Target, a CoA-binding domain-containing protein from Bacillota: MDYVEEALKRKVWAVVGATDTKEKFGYKIYKNLKLSGYTVYPVNPHYQSVDGDICYESLLKLPVLPEVVDMVVSPKIGDKFVEEAAKLGVDIIWFQPGAESEELVNKAKNLGLNVVYNTCVMIESDKRK

Starting antibody Fv: VH: QVQLVQSGAEVKKPGSSVKVSCKASGGNFRISGIHWVRQAPGQGLEWMGGILPLFDSTDYNQRFKGRVTITADESTSTAYMELSSLRSEDTAVYYCARAESEFVDGLGLQYWGQGTLVTVSS VL: DIVMTQTPLSLSVTPGQPASISCRSSQSLPNSNEPIVVHWYLQKPGQSPQLLIYFVSDRASGVPDRFSGSGSGTDFTLKISRVEAEDVGVYYCMQSLQLPLTFGQGTKLEIK

The two are predicted to dock like this:
């Protein structure tokens, strides 16, 4: 549960489910993290770019290893990205509300990922301003 | 475990207003979208609007914009829908429903209140 | 607004027989890195709607496996492999891709 503080101290993030649709939370979270000074990579196989930045089809295609992976996709879609994050040795995975399931959280923990869930990155960032 | 309990039935006169409450238990109210759906007698379901308490953000069906106000009280975990300038065609059962998550674009309206009958008659 | 059109509007089925309900959207519901957001609800007589199927084909908790959903683009289908007496009610499809959220007209299922 204390991985919230640890995640917010990291610098390199990936947002799985980042979109270019401004009313969706994948866009809002991606934009918010960029404006907060993080180095953020958008991951979504259906987009070439998000908010003017190159978008990657998978975590495996990123140019650098992200320290935190922020999940803004359903558990069904997120399952594959949890496996990619574990393969890469990502430090922290953060499931936005609704991106988690009991099964997926347990899978992530069993693969050795430090897990944050049941809270929004934007809320937690605001609390610390 | 998530439950939505609505206020009781109301009889209203044309031109007045009604305010229906929806008390949520279970889950995290602040990050839960609460939506309002009505059903006129013998008719289908019609979405009226919704609120996400985290951002105090509301969206309204254009058909009701100007007459409907949706609010939430985090301290009581209660959402409210107020419909003004009531007409006889507003006679309906009004449901609150909770989206599973607004963040991943709706796993649907998974949890529903019991419904509140509002009858508009002179 | 995205219009969801159901056919048939009424269905009378002998117990044990299959049933199929169609839902057509007025525009293509795109497949992205996100699931297609078409859902199915059952409203049993005198009850609130209950979620049956979400994301086109995923069964909600406690829903029997005789219920299945499929579809893409503009065409979506709910199937009941063997209708039982408890399946009586009105079935609605709904899209949550964009606001306003819109439901189909409903399909009333009755037992012969």

The site combines target loops (Thr19, Thr21, Lys24; Asn44, His46, Tyr47; Val72 to Ser74; Gln96 to Ala99; Cys120) with helical residues including Phe25, Lys76, Ile77, Met122 and Ile123. Binder residues are marked HC (heavy chain) or LC (light chain), and unmarked residues are the target's. Numbering runs sequentially along each chain. All structures and binding outcomes here come from computational prediction, not measurement.

At the start, HC Leu52, HC Leu54 and HC Phe55 cover the nonpolar patch of Phe25, Met122 and Ile123, while CDR-H3 lies against the Val72 and Pro97 loops. HC Asp105 and LC Glu34 form salt bridges with Lys24, and LC Asp58 pairs with Lys76. Each variant is compared with its parent, the best design so far.

When leucine in place of LC Asn33 and tryptophan in place of LC Glu34 are introduced, the predicted complex is about as tight as before. In CDR-L1, the leucine rests on Pro45 as the asparagine does. The tryptophan gives up the salt bridge to Lys24 and spreads over Gly17, Asn44, Pro45, His46, Val73 and Ile77. The added packing may only offset the lost charge pair. The starting design remains the parent.

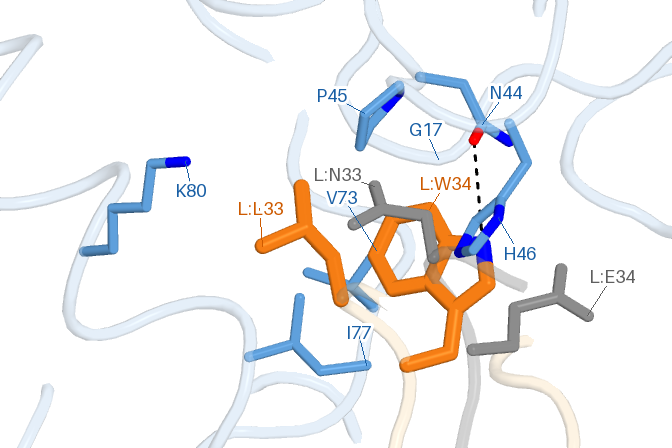
Tryptophan in place of LC Glu34 and leucine in place of LC Asn33, with old side chains gray, new ones orange, and target residues including Asn44, Pro45, His46 and Ile77 blue. The close-ups each come from a single predicted structure, whose polar contacts are dashed; some don't hold up in repeat predictions, and the text doesn't count them.

Introducing lysine in place of HC Ser101 is predicted to lower binding. This CDR-H3 serine hydrogen-bonds to the backbone of Pro97, and a long, charged side chain probably cannot reproduce that short-range link. The variant cannot be placed reliably on the target, so its contacts are unknown. The serine stays.

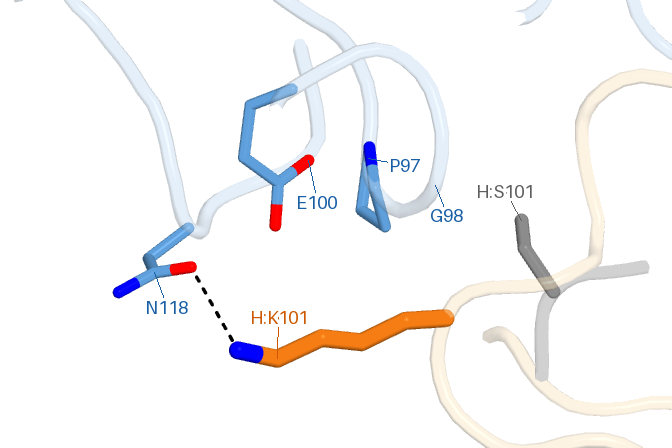
Lysine in place of HC Ser101, with target Pro97, Gly98, Glu100 and Asn118.

Asparagine in place of LC Leu29, with glycine in place of LC Asn33. Predicted direction of binding: upward. LC position 29 has no lasting target contact with either side chain. The glycine gives up the packing on Pro45 and only grazes His46, but neighbouring LC Glu34 now lies against Tyr47. A more flexible CDR-L1 may let the glutamate settle there, though neither replacement can be credited alone. Both are carried forward.

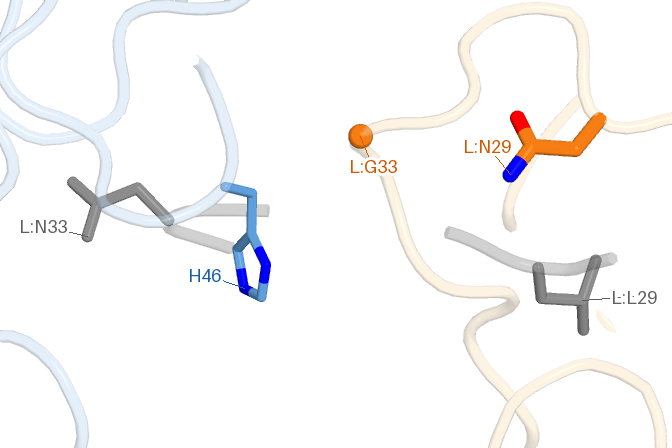
Glycine in place of LC Asn33 and asparagine in place of LC Leu29, with target His46 and the old binder laid onto the new pose.

When glycine in place of LC Ser32 is introduced, the modelled complex is tighter. The serine has no stable contact, and the glycine merely brushes His46. The larger change is at LC Glu34, which gains a hydrogen bond to Asn44 while losing its hydrogen bond to Thr21 and its salt bridge to Lys24. Glycine permits backbone angles that other residues disfavor, so the adjacent glycines plausibly let the loop turn the carboxylate toward Asn44. This variant becomes the parent.

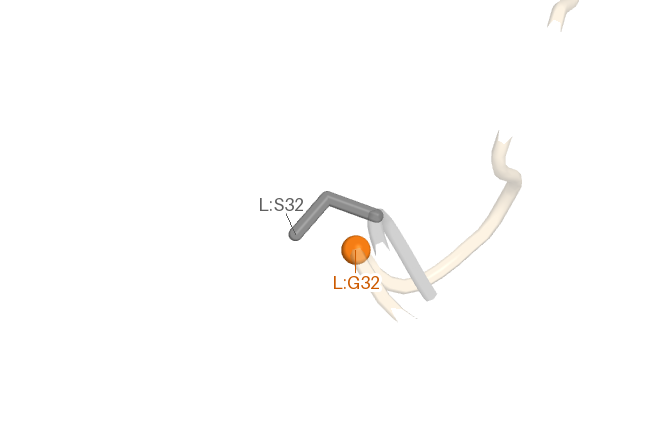
Glycine in place of LC Ser32, with no target residue near enough to be drawn.

Introducing proline in place of HC Ser101 and tyrosine in place of LC Gly32 is expected to lower binding sharply. No dependable pose emerges, so any explanation rests on the parent's contacts. Proline has no hydroxyl to offer the Pro97 backbone and constrains CDR-H3, while tyrosine adds bulk and removes flexibility near His46. Either could be responsible, and neither is kept.

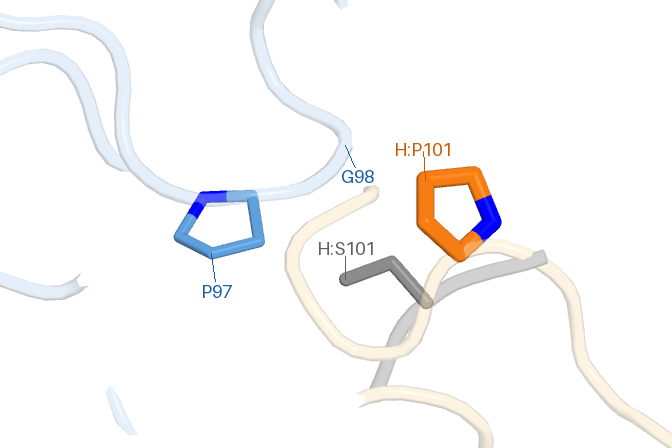
Proline in place of HC Ser101, with target Pro97 and Gly98 and the variant laid onto the parent's pose.

Lysine in place of LC Pro35, with histidine in place of LC Ser57. Predicted direction of binding: steeply downward. In the parent, the proline sits against His46 and the CDR-L2 serine lightly touches Lys76. Neither new side chain holds a contact, and LC Glu34 shifts its hydrogen bond from Asn44 back to Thr21. The proline ring may help orient the glutamate, although the histidine could share in the loss. The parent stands.

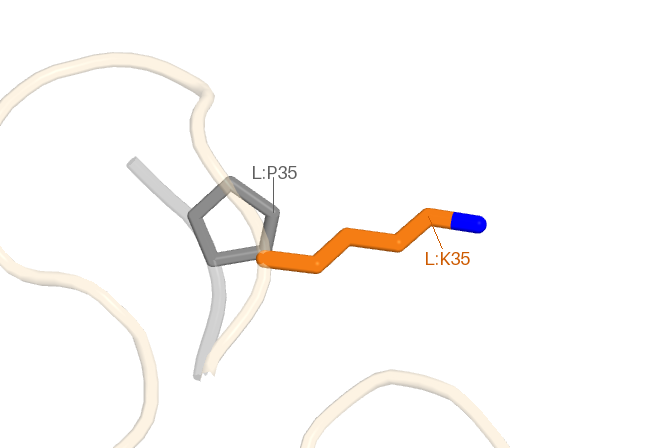
Lysine in place of LC Pro35, with the old binder laid onto the new pose and no target residue near enough to be drawn.

When glutamine in place of LC Glu34 and aspartate in place of LC Leu97 are introduced, the computed complex is weaker. The glutamate hydrogen-bonds to Thr19, Asn44 and Tyr47 and lies against that tyrosine, whereas the glutamine only rests on His46. In CDR-L3, the aspartate makes a salt bridge to Lys24 where the leucine makes a backbone hydrogen bond. The new charge pair apparently does not repay the lost network, which may need a carboxylate to accept its hydrogen bonds. Both replacements are dropped.

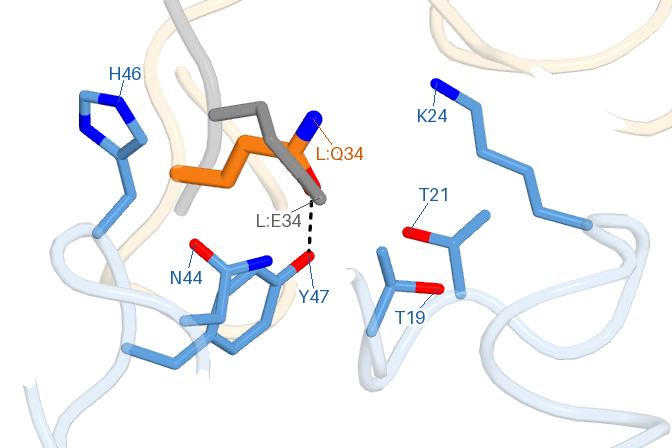
Glutamine in place of LC Glu34, with target Thr19, Thr21, Lys24, Asn44, His46 and Tyr47.

Introducing tyrosine in place of HC Ile31 leaves predicted binding about the same. Either side chain at this CDR-H1 position leans on Pro97, and HC Phe103 picks up a contact with Gln96 without evident benefit. This edge of Pro97 seems to accept an aliphatic or an aromatic partner. The parent keeps its isoleucine.

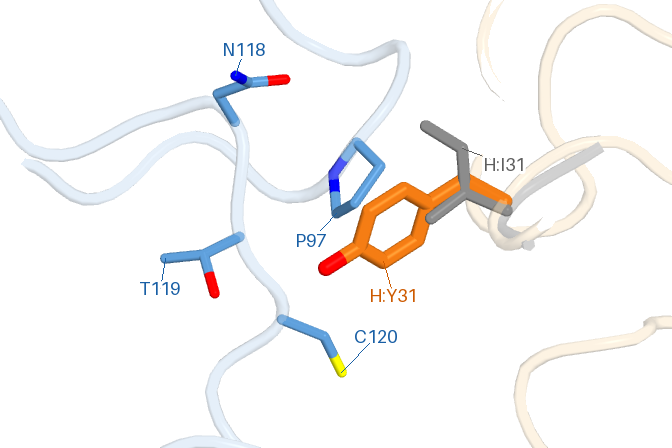
Tyrosine in place of HC Ile31, with target Pro97, Asn118, Thr119 and Cys120.

Asparagine in place of HC Val104, with phenylalanine in place of HC Leu107. Predicted direction of binding: steeply downward. The parent's valine nestles among Val72, Val73, Gly98 and Ala99, and its leucine just reaches Gly98. The variant's placement is too uncertain to assign contacts. A polar amide probably suits that small nonpolar surface poorly, and the aromatic ring may crowd CDR-H3, but the effects cannot be separated. The parent is retained.

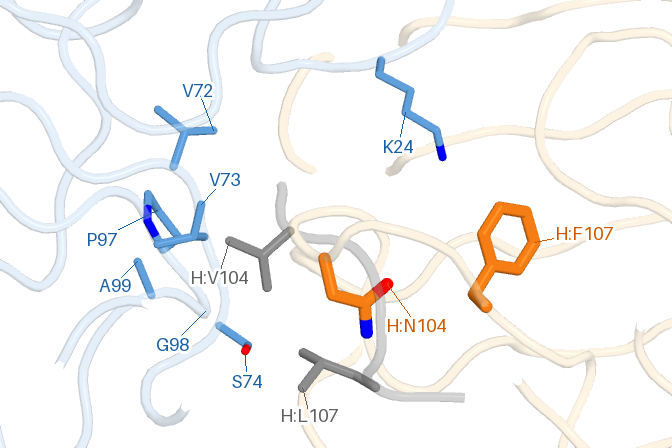
Asparagine in place of HC Val104 and phenylalanine in place of HC Leu107, with target residues including Val72, Val73, Gly98 and Ala99.

When asparagine in place of LC Gly32 and proline in place of LC Phe55 are introduced, the predicted complex is weaker. The glycine's light touch on His46 disappears, as does the packing of the CDR-L2 phenylalanine against Ile77. Elsewhere, LC Glu34 loses its hydrogen bonds to Thr19 and Asn44, and HC Asp105 no longer packs against Lys24. Lost nonpolar contact and a less pliable CDR-L1 may both contribute. Neither replacement is kept.

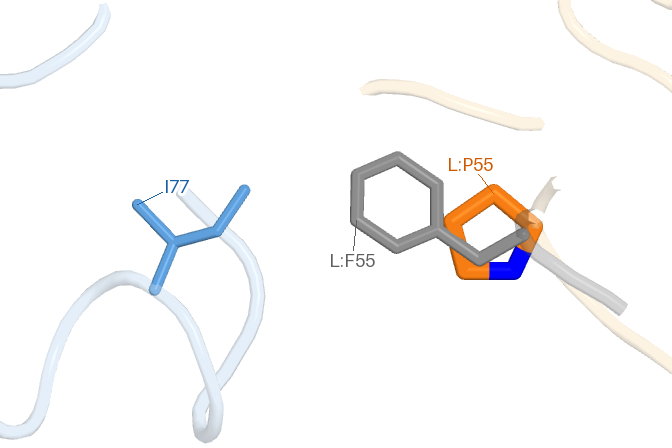
Proline in place of LC Phe55, with target Ile77.

Introducing asparagine in place of LC Glu34 and threonine in place of LC Pro35 is predicted to lower binding. The asparagine only skims His46, with none of the glutamate's bonds to Thr19, Asn44 and Tyr47. The threonine hydrogen-bonds to His46 where the proline packs. The shorter, neutral asparagine likely cannot serve the polar cluster, and the new bond does not appear to compensate. The parent is unchanged.

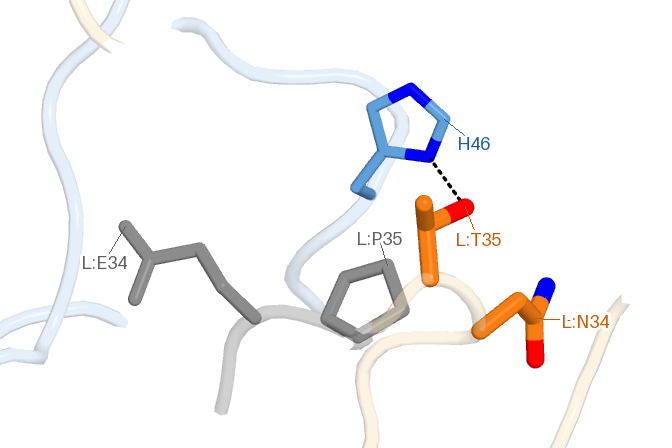
Asparagine in place of LC Glu34 and threonine in place of LC Pro35, with target His46 and the old binder laid onto the new pose.

Leucine in place of HC Val104, with asparagine in place of LC Gly33. Predicted direction of binding: downward. The leucine keeps the valine's partners and adds Ser74. The asparagine, a return to the starting residue, still grazes His46 but no longer Tyr47, and LC Glu34 loses its bonds to Thr19 and Asn44. The contacts point toward a disturbed CDR-L1, though a cost from the larger leucine cannot be excluded. The variant is set aside.

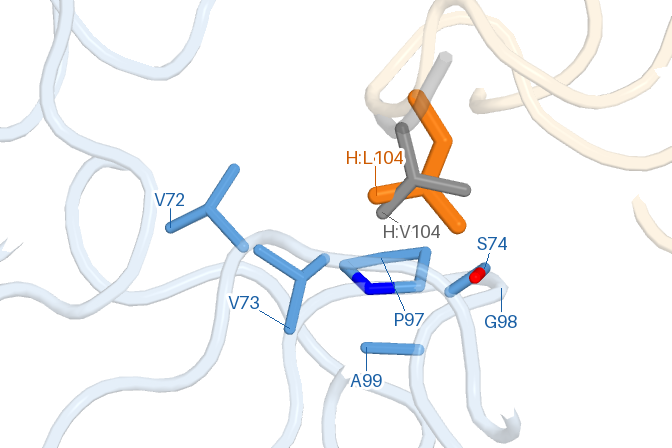
Leucine in place of HC Val104, with target Val72 to Ser74 and Pro97 to Ala99.

When proline in place of LC Val38 and leucine in place of LC Gln98 are introduced, the modelled complex is tighter. LC position 38 holds no consistent target contact before or after. The CDR-L3 leucine makes glancing contact with Thr21 and Lys24, where the glutamine has no steady partner. These small changes do not explain the gain, which may come indirectly from loop shape. Both replacements are carried forward.

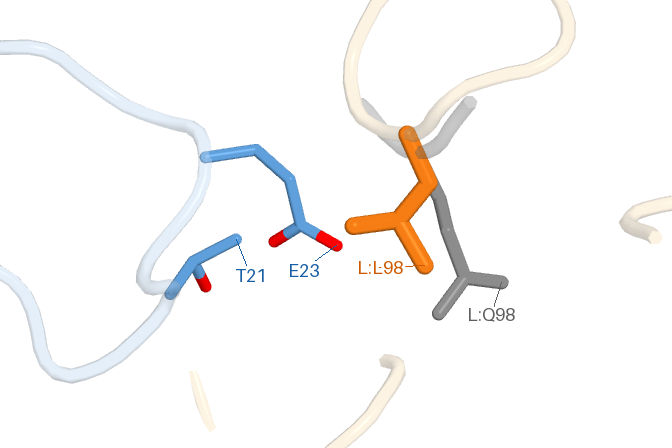
Leucine in place of LC Gln98, with target Thr21 and Glu23.

Introducing glutamine in place of HC Leu107 and leucine in place of LC Pro35 is expected to lower binding. The glutamine keeps a faint contact with Gly98 but loses the one with Ser74. LC Leu35 rests on His46 as the proline does, and LC Asn31 gains a hydrogen bond to Thr21. The contacts offer no clear cause, though losing the proline's rigidity or the nonpolar side chain in CDR-H3 could matter. The parent stays.

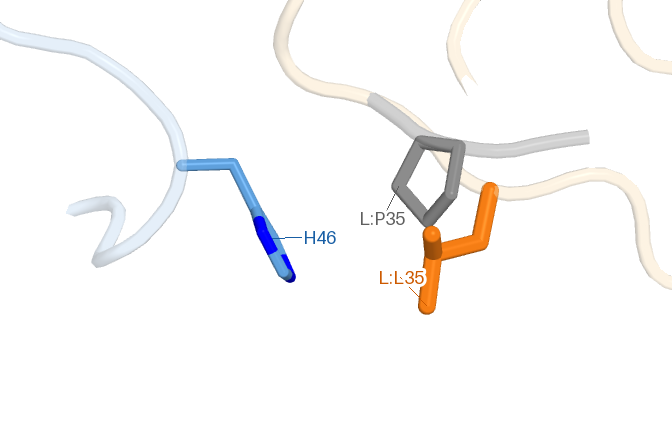
Leucine in place of LC Pro35, with target His46.

The best design overall carries LC Asn29, LC Gly32, LC Gly33, LC Pro38 and LC Leu98, with the heavy chain unchanged. Its predicted binding is far better than that of the starting design, and its interface is modelled with moderate confidence.

Final sequence: VH: QVQLVQSGAEVKKPGSSVKVSCKASGGNFRISGIHWVRQAPGQGLEWMGGILPLFDSTDYNQRFKGRVTITADESTSTAYMELSSLRSEDTAVYYCARAESEFVDGLGLQYWGQGTLVTVSS VL: DIVMTQTPLSLSVTPGQPASISCRSSQSNPNGGEPIVPHWYLQKPGQSPQLLIYFVSDRASGVPDRFSGSGSGTDFTLKISRVEAEDVGVYYCMQSLLLPLTFGQGTKLEIK

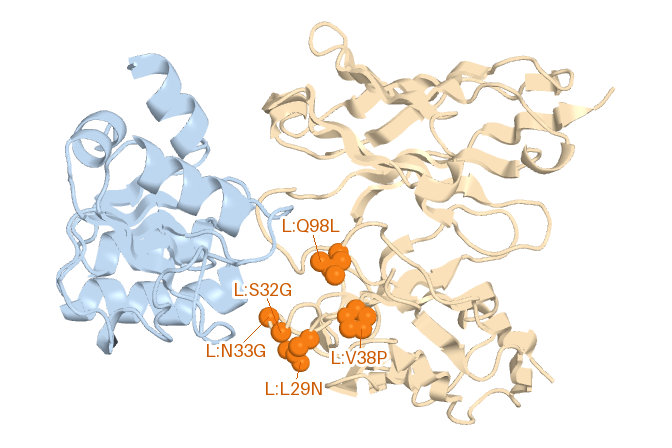
The whole final complex, with the target pale blue, the binder pale orange, and side chains that differ from the start as orange spheres.

For this target, the predictions favor nonpolar heavy-chain contacts beside a well-placed light-chain carboxylate. In CDR-H3, they favor a small hydrogen-bonding side chain, HC Ser101, at the Pro97 backbone, and probably a compact nonpolar one, HC Val104, between the Val72 and Gly98 loops. HC position 31 accepts isoleucine or tyrosine. HC Leu52, HC Leu54, HC Phe55 and HC Phe103 cover Phe25, Pro97, Cys120, Met122 and Ile123, while HC Asp105 and LC Asp58 pair with Lys24 and Lys76. These residues are never varied, so their value is inferred from contacts alone.

On the light chain, the favored arrangement has LC Glu34 reaching Thr19, Asn44 and Tyr47, with glycines at LC positions 32 and 33 on one side and LC Pro35 against His46 on the other. LC Phe55 supplies an aromatic partner for Ile77. The predicted gains all come from residues with little or no direct contact, including LC Pro38 and LC Leu98 as a pair, which suggests that loop shape matters more here than added surface. The predictions disfavor lysine at HC position 101. With less certainty, since the evidence comes from paired replacements, they also disfavor proline there, a polar side chain at HC position 104, a neutral amide at LC position 34, and giving up the CDR-L1 glycines, LC Pro35 or LC Phe55.